The target was a DUF3906 domain-containing protein from Bacillales, possibly a single domain of it.

Target sequence: MQRFLFEYEIISSGISREHSIVAKDEADAKNVAVERIADMEFTDVEDIKLGRLVKAIELKDTYYECEGCT

Starting nanobody (VHH) binder, numbered sequentially along the chain: QVQLVESGGGLVQAGDSLRLSCAASGREESLYAMGWFRQAPGKERERVASIYDDDDSTDYADSVKGRFTISRDNAKRTLYLQMNTLKPEDTAVYYCAASERQGRRYWGQGTQVTVSS

Structure prediction before any mutation:
Amino acid sequence: MQRFLFEYEIISSGISREHSIVAKDEADAKNVAVERIADMEFTDVEDIKLGRLVKAIELKDTYYECEGCT
Amino acid sequence: QVQLVESGGGLVQAGDSLRLSCAASGREESLYAMGWFRQAPGKERERVASIYDDDDSTDYADSVKGRFTISRDNAKRTLYLQMNTLKPEDTAVYYCAASERQGRRYWGQGTQVTVSS
Repeated sequence: MQRFLFEYEIISSGISREHSIVAKDEADAKNVAVERIADMEFTDVEDIKLGRLVKAIELKDTYYECEGCT
Repeated sequence: QVQLVESGGGLVQAGDSLRLSCAASGREESLYAMGWFRQAPGKERERVASIYDDDDSTDYADSVKGRFTISRDNAKRTLYLQMNTLKPEDTAVYYCAASERQGRRYWGQGTQVTVSS
């Protein structure tokens, strides 16, 4: 499983933002991204232009040292 | 149909905290995403924070990251926005919003938040 960070633009306002999708690969992430973003932005899928993949982070471990570990 | 009612707005001073609530009623089990939007006088409405129903993942506007926290209580069907370290530029009418998956969208009537310097 990986976290895919995409750029996107809201066409009607010209605002650009980023959103991450957790998926097994980039194709799966792209398949769900636009609808998920449109629902979050309260706009139509046609108003969302999905942009470049900024980064992909492998969700690598069952242990995270910081704070949430017990 | 879903009705959204905001509460918790008011006048506070810079640096203060404020917690907004949004009570959802009706057929809220059909909702997929909820969020808070705000509109200051003379400005376009902007998304402040959102939360997804399926996994509780959240997204924040850059201007509020680290200061605002969106959360909800599914048992009581209430959405919250905890606003810390408030600034005069946070002054706006805050709207609760909810959407069905690729469907209808619902808006509250808004609650005024005013932050004085």

Nothing was measured at the bench, and all structures and effects on binding described here were computed.

The predicted affinity of the Ser99Arg variant came out far behind that of its parent, the starting design. Binder Ser99, in CDR3, had hydrogen-bonded to the backbone of target Asp39 and rested against target Phe42. With the much larger arginine, the binder could not be placed reliably on the target, so there were no new contacts to interpret. The parent was retained.

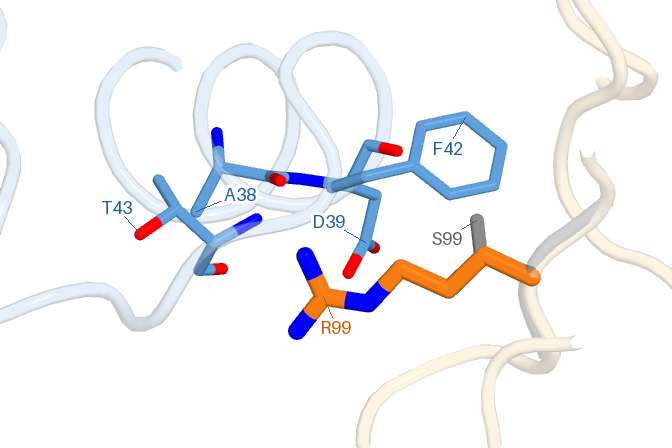
Ser99Arg is overlaid on the parent's pose, with the old side chain in gray, the new one in orange and target Ala38, Asp39, Phe42 and Thr43 in blue. Here and below, any dashes link polar atoms that lie close in one sampled model; some don't hold up in repeat predictions, and the text doesn't count them.

When Gly35Arg+Asp59Asn was introduced into the parent, predicted binding declined sharply. Binder Gly35, in CDR1, had made no consistent contact, whereas Asp59, in CDR2, had hydrogen-bonded to target His19 and lain against target His19 and Met40. The variant's binding mode was uncertain. Added bulk, altered charge or both may have been responsible, and neither substitution was kept.

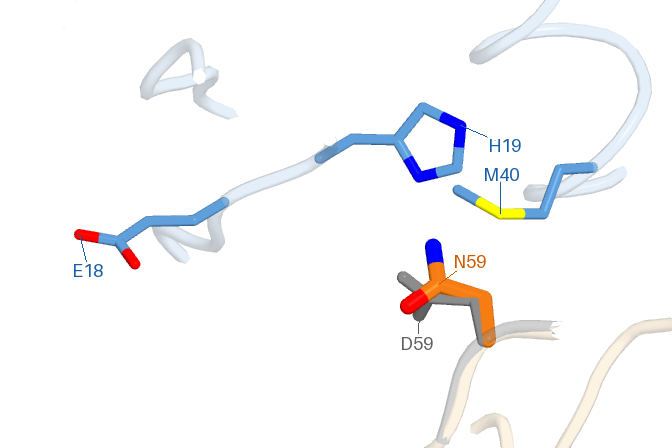
Asp59Asn is overlaid on the parent's pose beside target Glu18, His19 and Met40.

The Tyr52Leu variant was predicted to be roughly neutral for binding and was not carried forward. Binder Tyr52, in CDR2, had sat against target His19, Arg36 and Met40, hydrogen-bonding to His19 and the Arg36 backbone. Leucine kept only the packing with Arg36 and Met40. Binder Asp59 also left His19 and approached the like-charged target Glu41, while binder Arg47 lost Met40. The contacts did not explain why these losses were tolerated.

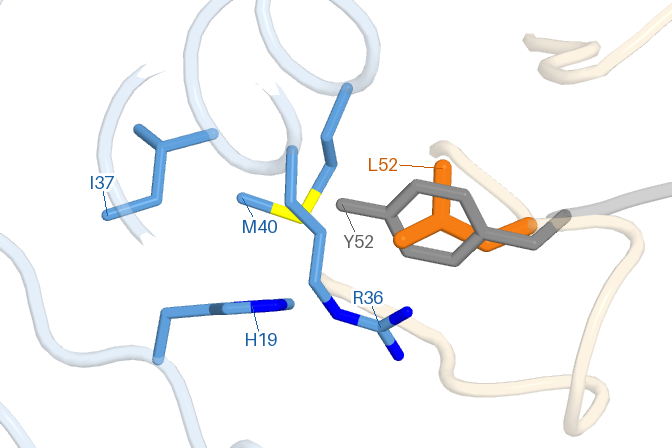
Tyr52Leu is shown with target His19, Arg36, Ile37 and Met40.

According to the structural model, Ser57Glu increased binding to the target. Binder Ser57, in CDR2, had hydrogen-bonded to target Arg36, and the glutamate instead formed a salt bridge with target Arg3. A longer, negatively charged side chain probably suited this basic patch better than a short, neutral one. The variant became the parent.

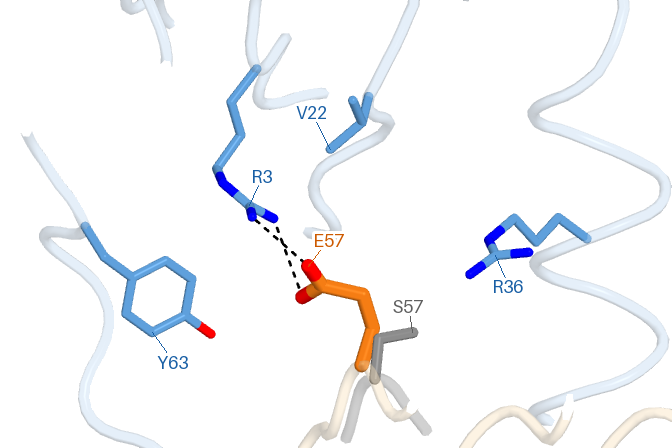
Ser57Glu is shown with target Arg3, Val22, Arg36 and Tyr63.

Against this parent, the Tyr32Glu+Thr58Lys variant lost heavily on predicted affinity and was discarded. Binder Tyr32, in CDR1, had hydrogen-bonded to target Arg36 and leaned on target Arg36 and Asp39, while binder Thr58, in CDR2, had no persistent partner. The model gave no dependable arrangement for the new complex. An acid in place of the ring beside Asp39 could have been repulsive, but its effect could not be separated from that of the lysine.

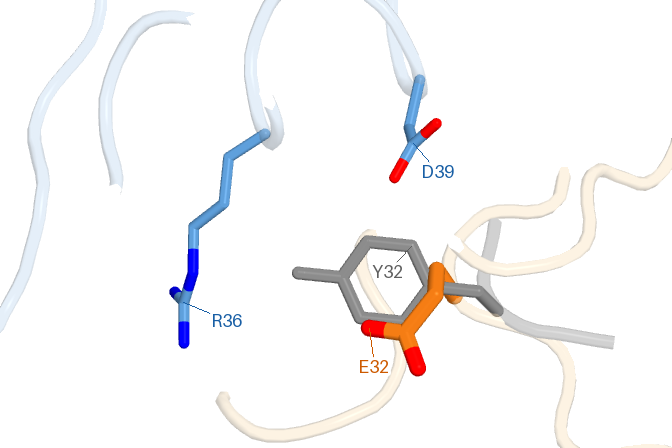
Tyr32Glu is shown with target Arg36 and Asp39.

According to the prediction, the Gln102Glu variant bound the target worse than the parent. Binder Gln102, in CDR3, had lain along target Glu35 and Asp39, hydrogen-bonding to the Glu35 backbone and, through both side chain and backbone, to Asp39. Glutamate made no lasting contact despite its similar shape, which suggested repulsion from this acidic stretch of helix. Binder Ser99 lost its hydrogen bond to target Asp39, and binder Asp59 parted from target His19, although binder Ser50 gained a hydrogen bond to the target Met40 backbone. Glutamine was retained.

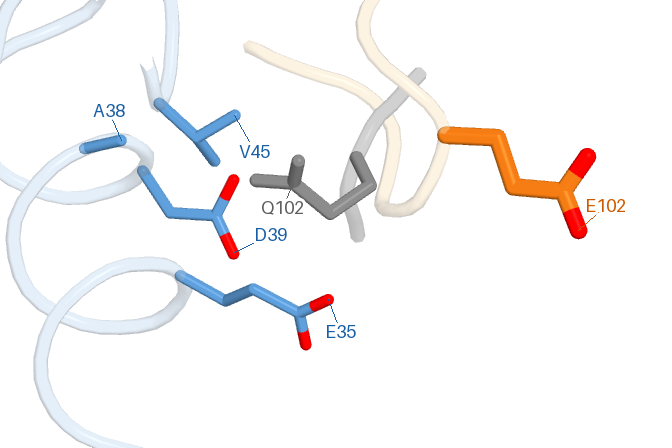
Gln102Glu is shown with target Glu35, Ala38, Asp39 and Val45.

The predicted affinity of the Tyr52Phe+Ser99Arg variant, set against the parent, came out ahead. Binder Phe52 stayed against target Arg36 and Met40 but gave up the tyrosine's hydrogen bonds and its contact with target His19. Binder Arg99 replaced the serine's hydrogen bond to target Asp39 with a salt bridge, lay against target Asp39 and Phe42, and hydrogen-bonded to the backbones of target Ala38 and Thr43. Binder Glu57 switched from target Arg3 to Arg36, and binder Ser50 gained a hydrogen bond to the target Met40 backbone.

Arginine's charge and reach seemed well matched to this acidic site, yet Ser99Arg alone had been strongly unfavorable in the starting design. Its effect therefore appeared to depend on Phe52, Glu57 or both, and neither new substitution could be credited separately. Both were carried forward with Ser57Glu.

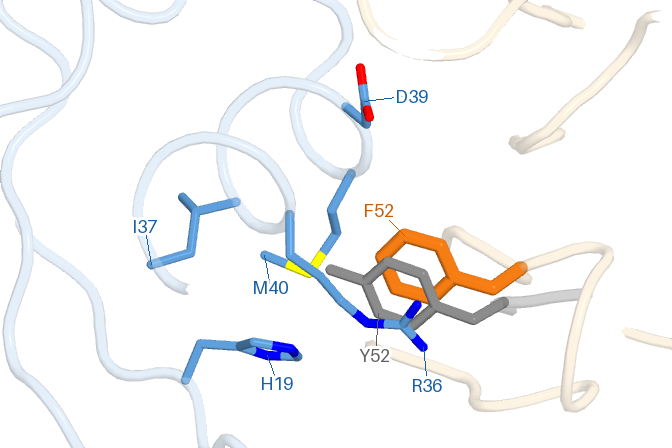
Tyr52Phe is shown with target His19, Arg36, Ile37, Asp39 and Met40.

When Tyr32His was introduced into the new parent, modelled binding declined. Histidine preserved the contact with target Asp39 but not the hydrogen bond to target Arg36, perhaps because the smaller ring lacked the reach of the tyrosine hydroxyl. Binder Asp59 also disengaged from target His19, and binder Lys65 came near the like-charged target Arg17. Tyrosine was kept.

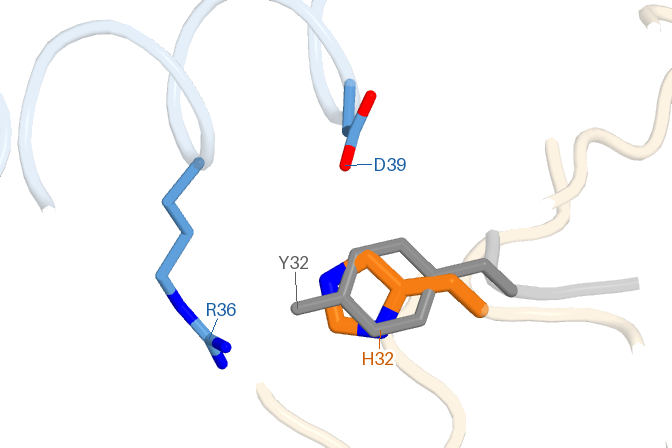
Tyr32His is shown with target Arg36 and Asp39.

The Asp59Glu variant was computed to be strongly destabilizing for binding and was set aside. In this parent, binder Asp59 formed a salt bridge with target Arg17, besides hydrogen-bonding to target His19 and touching target His19 and Met40. Glutamate preserved everything except the salt bridge. Since the charge was unchanged, the extra methylene probably put the carboxylate in a less useful position.

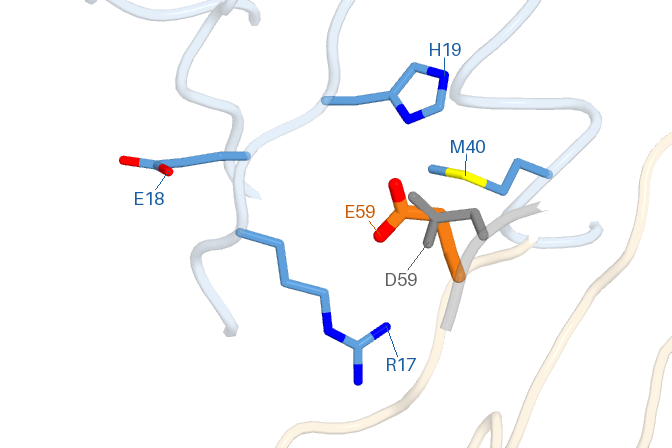
Asp59Glu is shown with target Arg17, Glu18, His19 and Met40.

According to the structural model, Ala33Val increased binding to the target. Binder Ala33, in CDR1, had only grazed target Asp39 and Phe42, whereas valine settled against target Asp39 and Met40. Its added methyl groups plausibly filled spare room next to the methionine. Binder Glu57 returned from target Arg36 to Arg3, and binder Ser50 lost its hydrogen bond to the Met40 backbone. This variant became the parent.

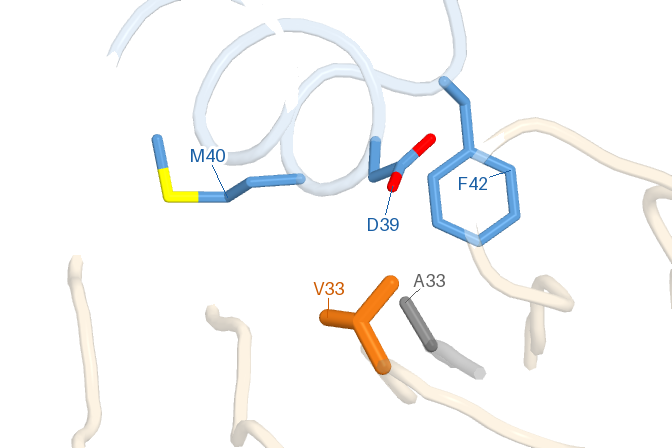
Ala33Val is shown with target Asp39, Met40 and Phe42.

Against that parent, the Phe52Ile variant lost by a wide margin on predicted affinity. Binder Phe52 now contacted target His19 as well as Arg36 and Met40, and isoleucine failed to reach His19. Binder Asp59 also lost His19 and neared target Glu41, while framework residue Trp107 of the binder separated from target Phe42. New contacts of binder Val33 with Phe42 and binder Ser50 with the Met40 backbone evidently did not compensate. In this background a branched side chain seemed a poor replacement for the flat ring, which was retained.

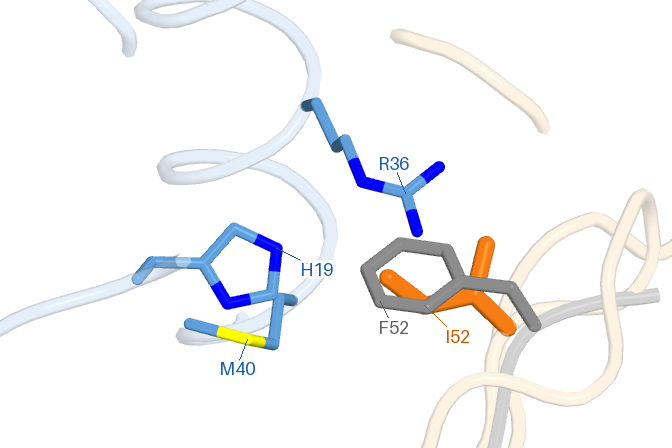
Phe52Ile is shown with target His19, Arg36 and Met40.

According to the prediction, the Phe52Leu variant bound far worse than the parent, and it was dropped. Leucine kept target Arg36 and Met40, but binder residues 52 and 59 again lost target His19, and binder Trp107 lost target Phe42. Binder Val33 and Ser50 made the same gains as with isoleucine, and binder Glu57 added a salt bridge to Arg36. Leucine had been tolerated in the starting design despite a similar loss of His19, so the need for a ring apparently depended on the surrounding substitutions.

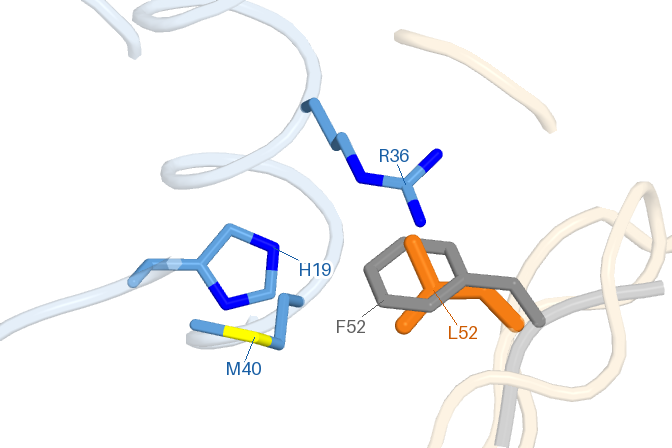
Phe52Leu is shown with target His19, Arg36 and Met40.

The computed affinity of the Gln102Arg+Arg105Leu variant came out behind that of the parent. Binder Arg102 gave up the hydrogen bond to target Glu35 but gained a salt bridge with target Asp39, a hydrogen bond to the target Thr43 backbone and contact with target Val45. Binder Arg105, also in CDR3, had gripped a target loop through packing and backbone hydrogen bonds at Phe42 and Thr43 and a salt bridge with Asp44, whereas leucine touched only Phe42. Among other shifts, binder Trp107 lost Phe42 and binder Glu57 lost target Arg3. Losses at position 105 may have outweighed gains at 102, but neither substitution was tested alone, and neither was kept.

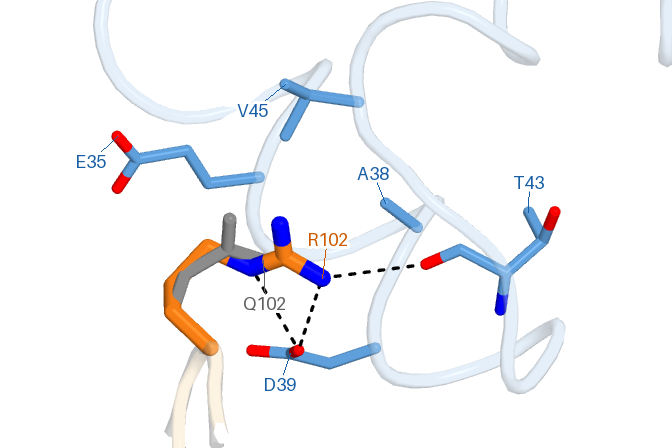
Gln102Arg is shown with target Glu35, Ala38, Asp39, Thr43 and Val45.

When Asp55Tyr was introduced, predicted binding held about steady, and the parent remained unchanged. Binder Asp55, in CDR2, had formed a salt bridge with target Arg36, while tyrosine found no regular partner. The bridge may have been dispensable because binder Asp54 paired with the same arginine.

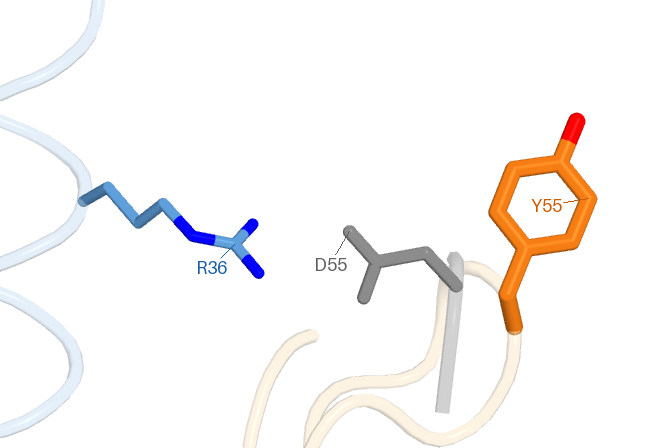
Asp55Tyr is shown with target Arg36.

The Phe52Thr+Asp55Gly variant was predicted to be severely destabilizing for binding and was not adopted. Binder Thr52 kept target Met40 but lost target His19 and Arg36, and Gly55 could not replace the aspartate's salt bridge to Arg36. The bridges from binder Asp54 to Arg36 and from binder Glu57 to target Arg3 also disappeared, although binder Tyr32 gained packing with Arg36. Together, the smaller residues appeared to loosen the hold of CDR2 on the basic patch.

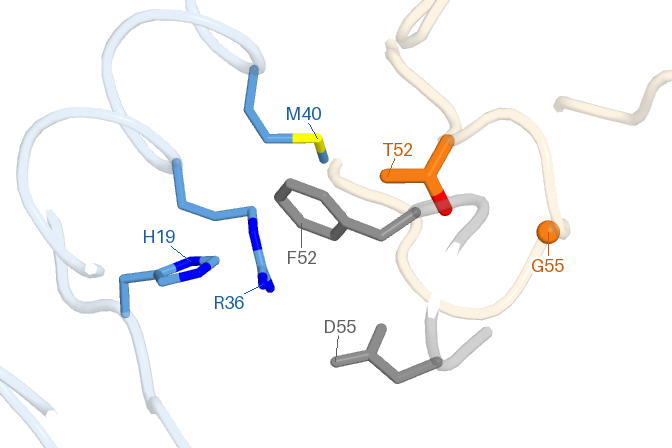
Phe52Thr+Asp55Gly is shown with target His19, Arg36 and Met40.

According to the structural model, Phe52Ile+Asp54Gly greatly decreased binding to the target. Binder Ile52 met target Arg36 and Met40 but not His19, and Gly54 removed a CDR2 salt bridge to Arg36. Binder Glu57 picked up that arginine, but binder Asp59 lost His19 and binder Arg47 lost Met40. Because Phe52Ile alone had already been very unfavorable, the cost of removing Asp54 remained unknown. The parent was retained.

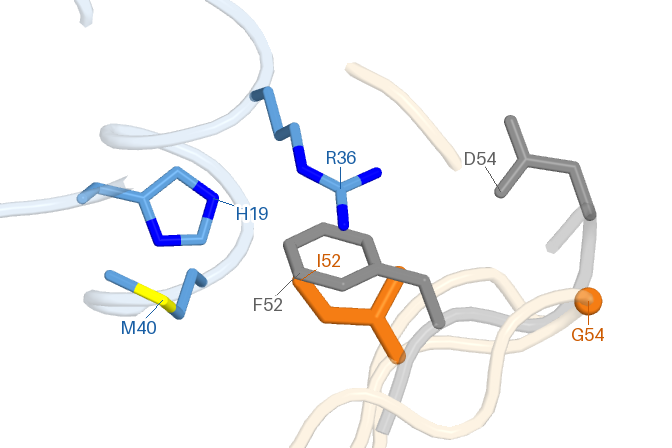
Phe52Ile+Asp54Gly is shown with target His19, Arg36 and Met40.

The best design overall was Ala33Val+Tyr52Phe+Ser57Glu+Ser99Arg. It was predicted to bind far better than the starting design, and its interface was modelled with confidence.

Final sequence: QVQLVESGGGLVQAGDSLRLSCAASGREESLYVMGWFRQAPGKERERVASIFDDDDETDYADSVKGRFTISRDNAKRTLYLQMNTLKPEDTAVYYCAARERQGRRYWGQGTQVTVSS

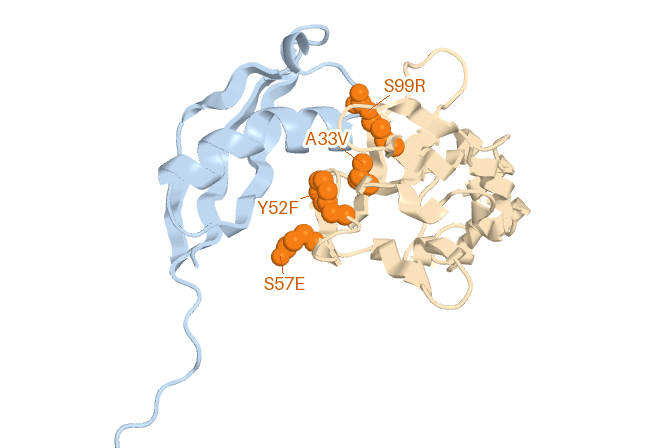
The whole final complex is shown with the target in pale blue, the binder in pale orange and the side chains that differ from the start as orange spheres.

Taken together, the predictions favored a binder that covered target Met40 and Phe42 and matched the charges around them. Binder Val33, Arg47, Ser50, Phe52 and Asp59 surrounded Met40, while binder Phe37, Ala97, Arg99, Arg105 and Trp107 surrounded Phe42. Valine was preferred to alanine at binder position 33, and the improved interface called for an aromatic ring at 52. Target Arg3, Arg17 and Arg36 were best met by acids in CDR2, notably glutamate at 57 and the shorter aspartate at 59, with tyrosine at binder position 32 also reaching Arg36. The acidic target stretch from Glu35 to Asp44 favored hydrogen-bond donors in CDR3: glutamine at 102, probably arginine at 105, and arginine at 99 when accompanied by Phe52 and Glu57. Binder position 55 tolerated tyrosine. The predictions argued against an acid at 102, histidine at 32, a longer acid at 59, a non-aromatic residue at 52 in the improved design, and introducing Arg99 on its own.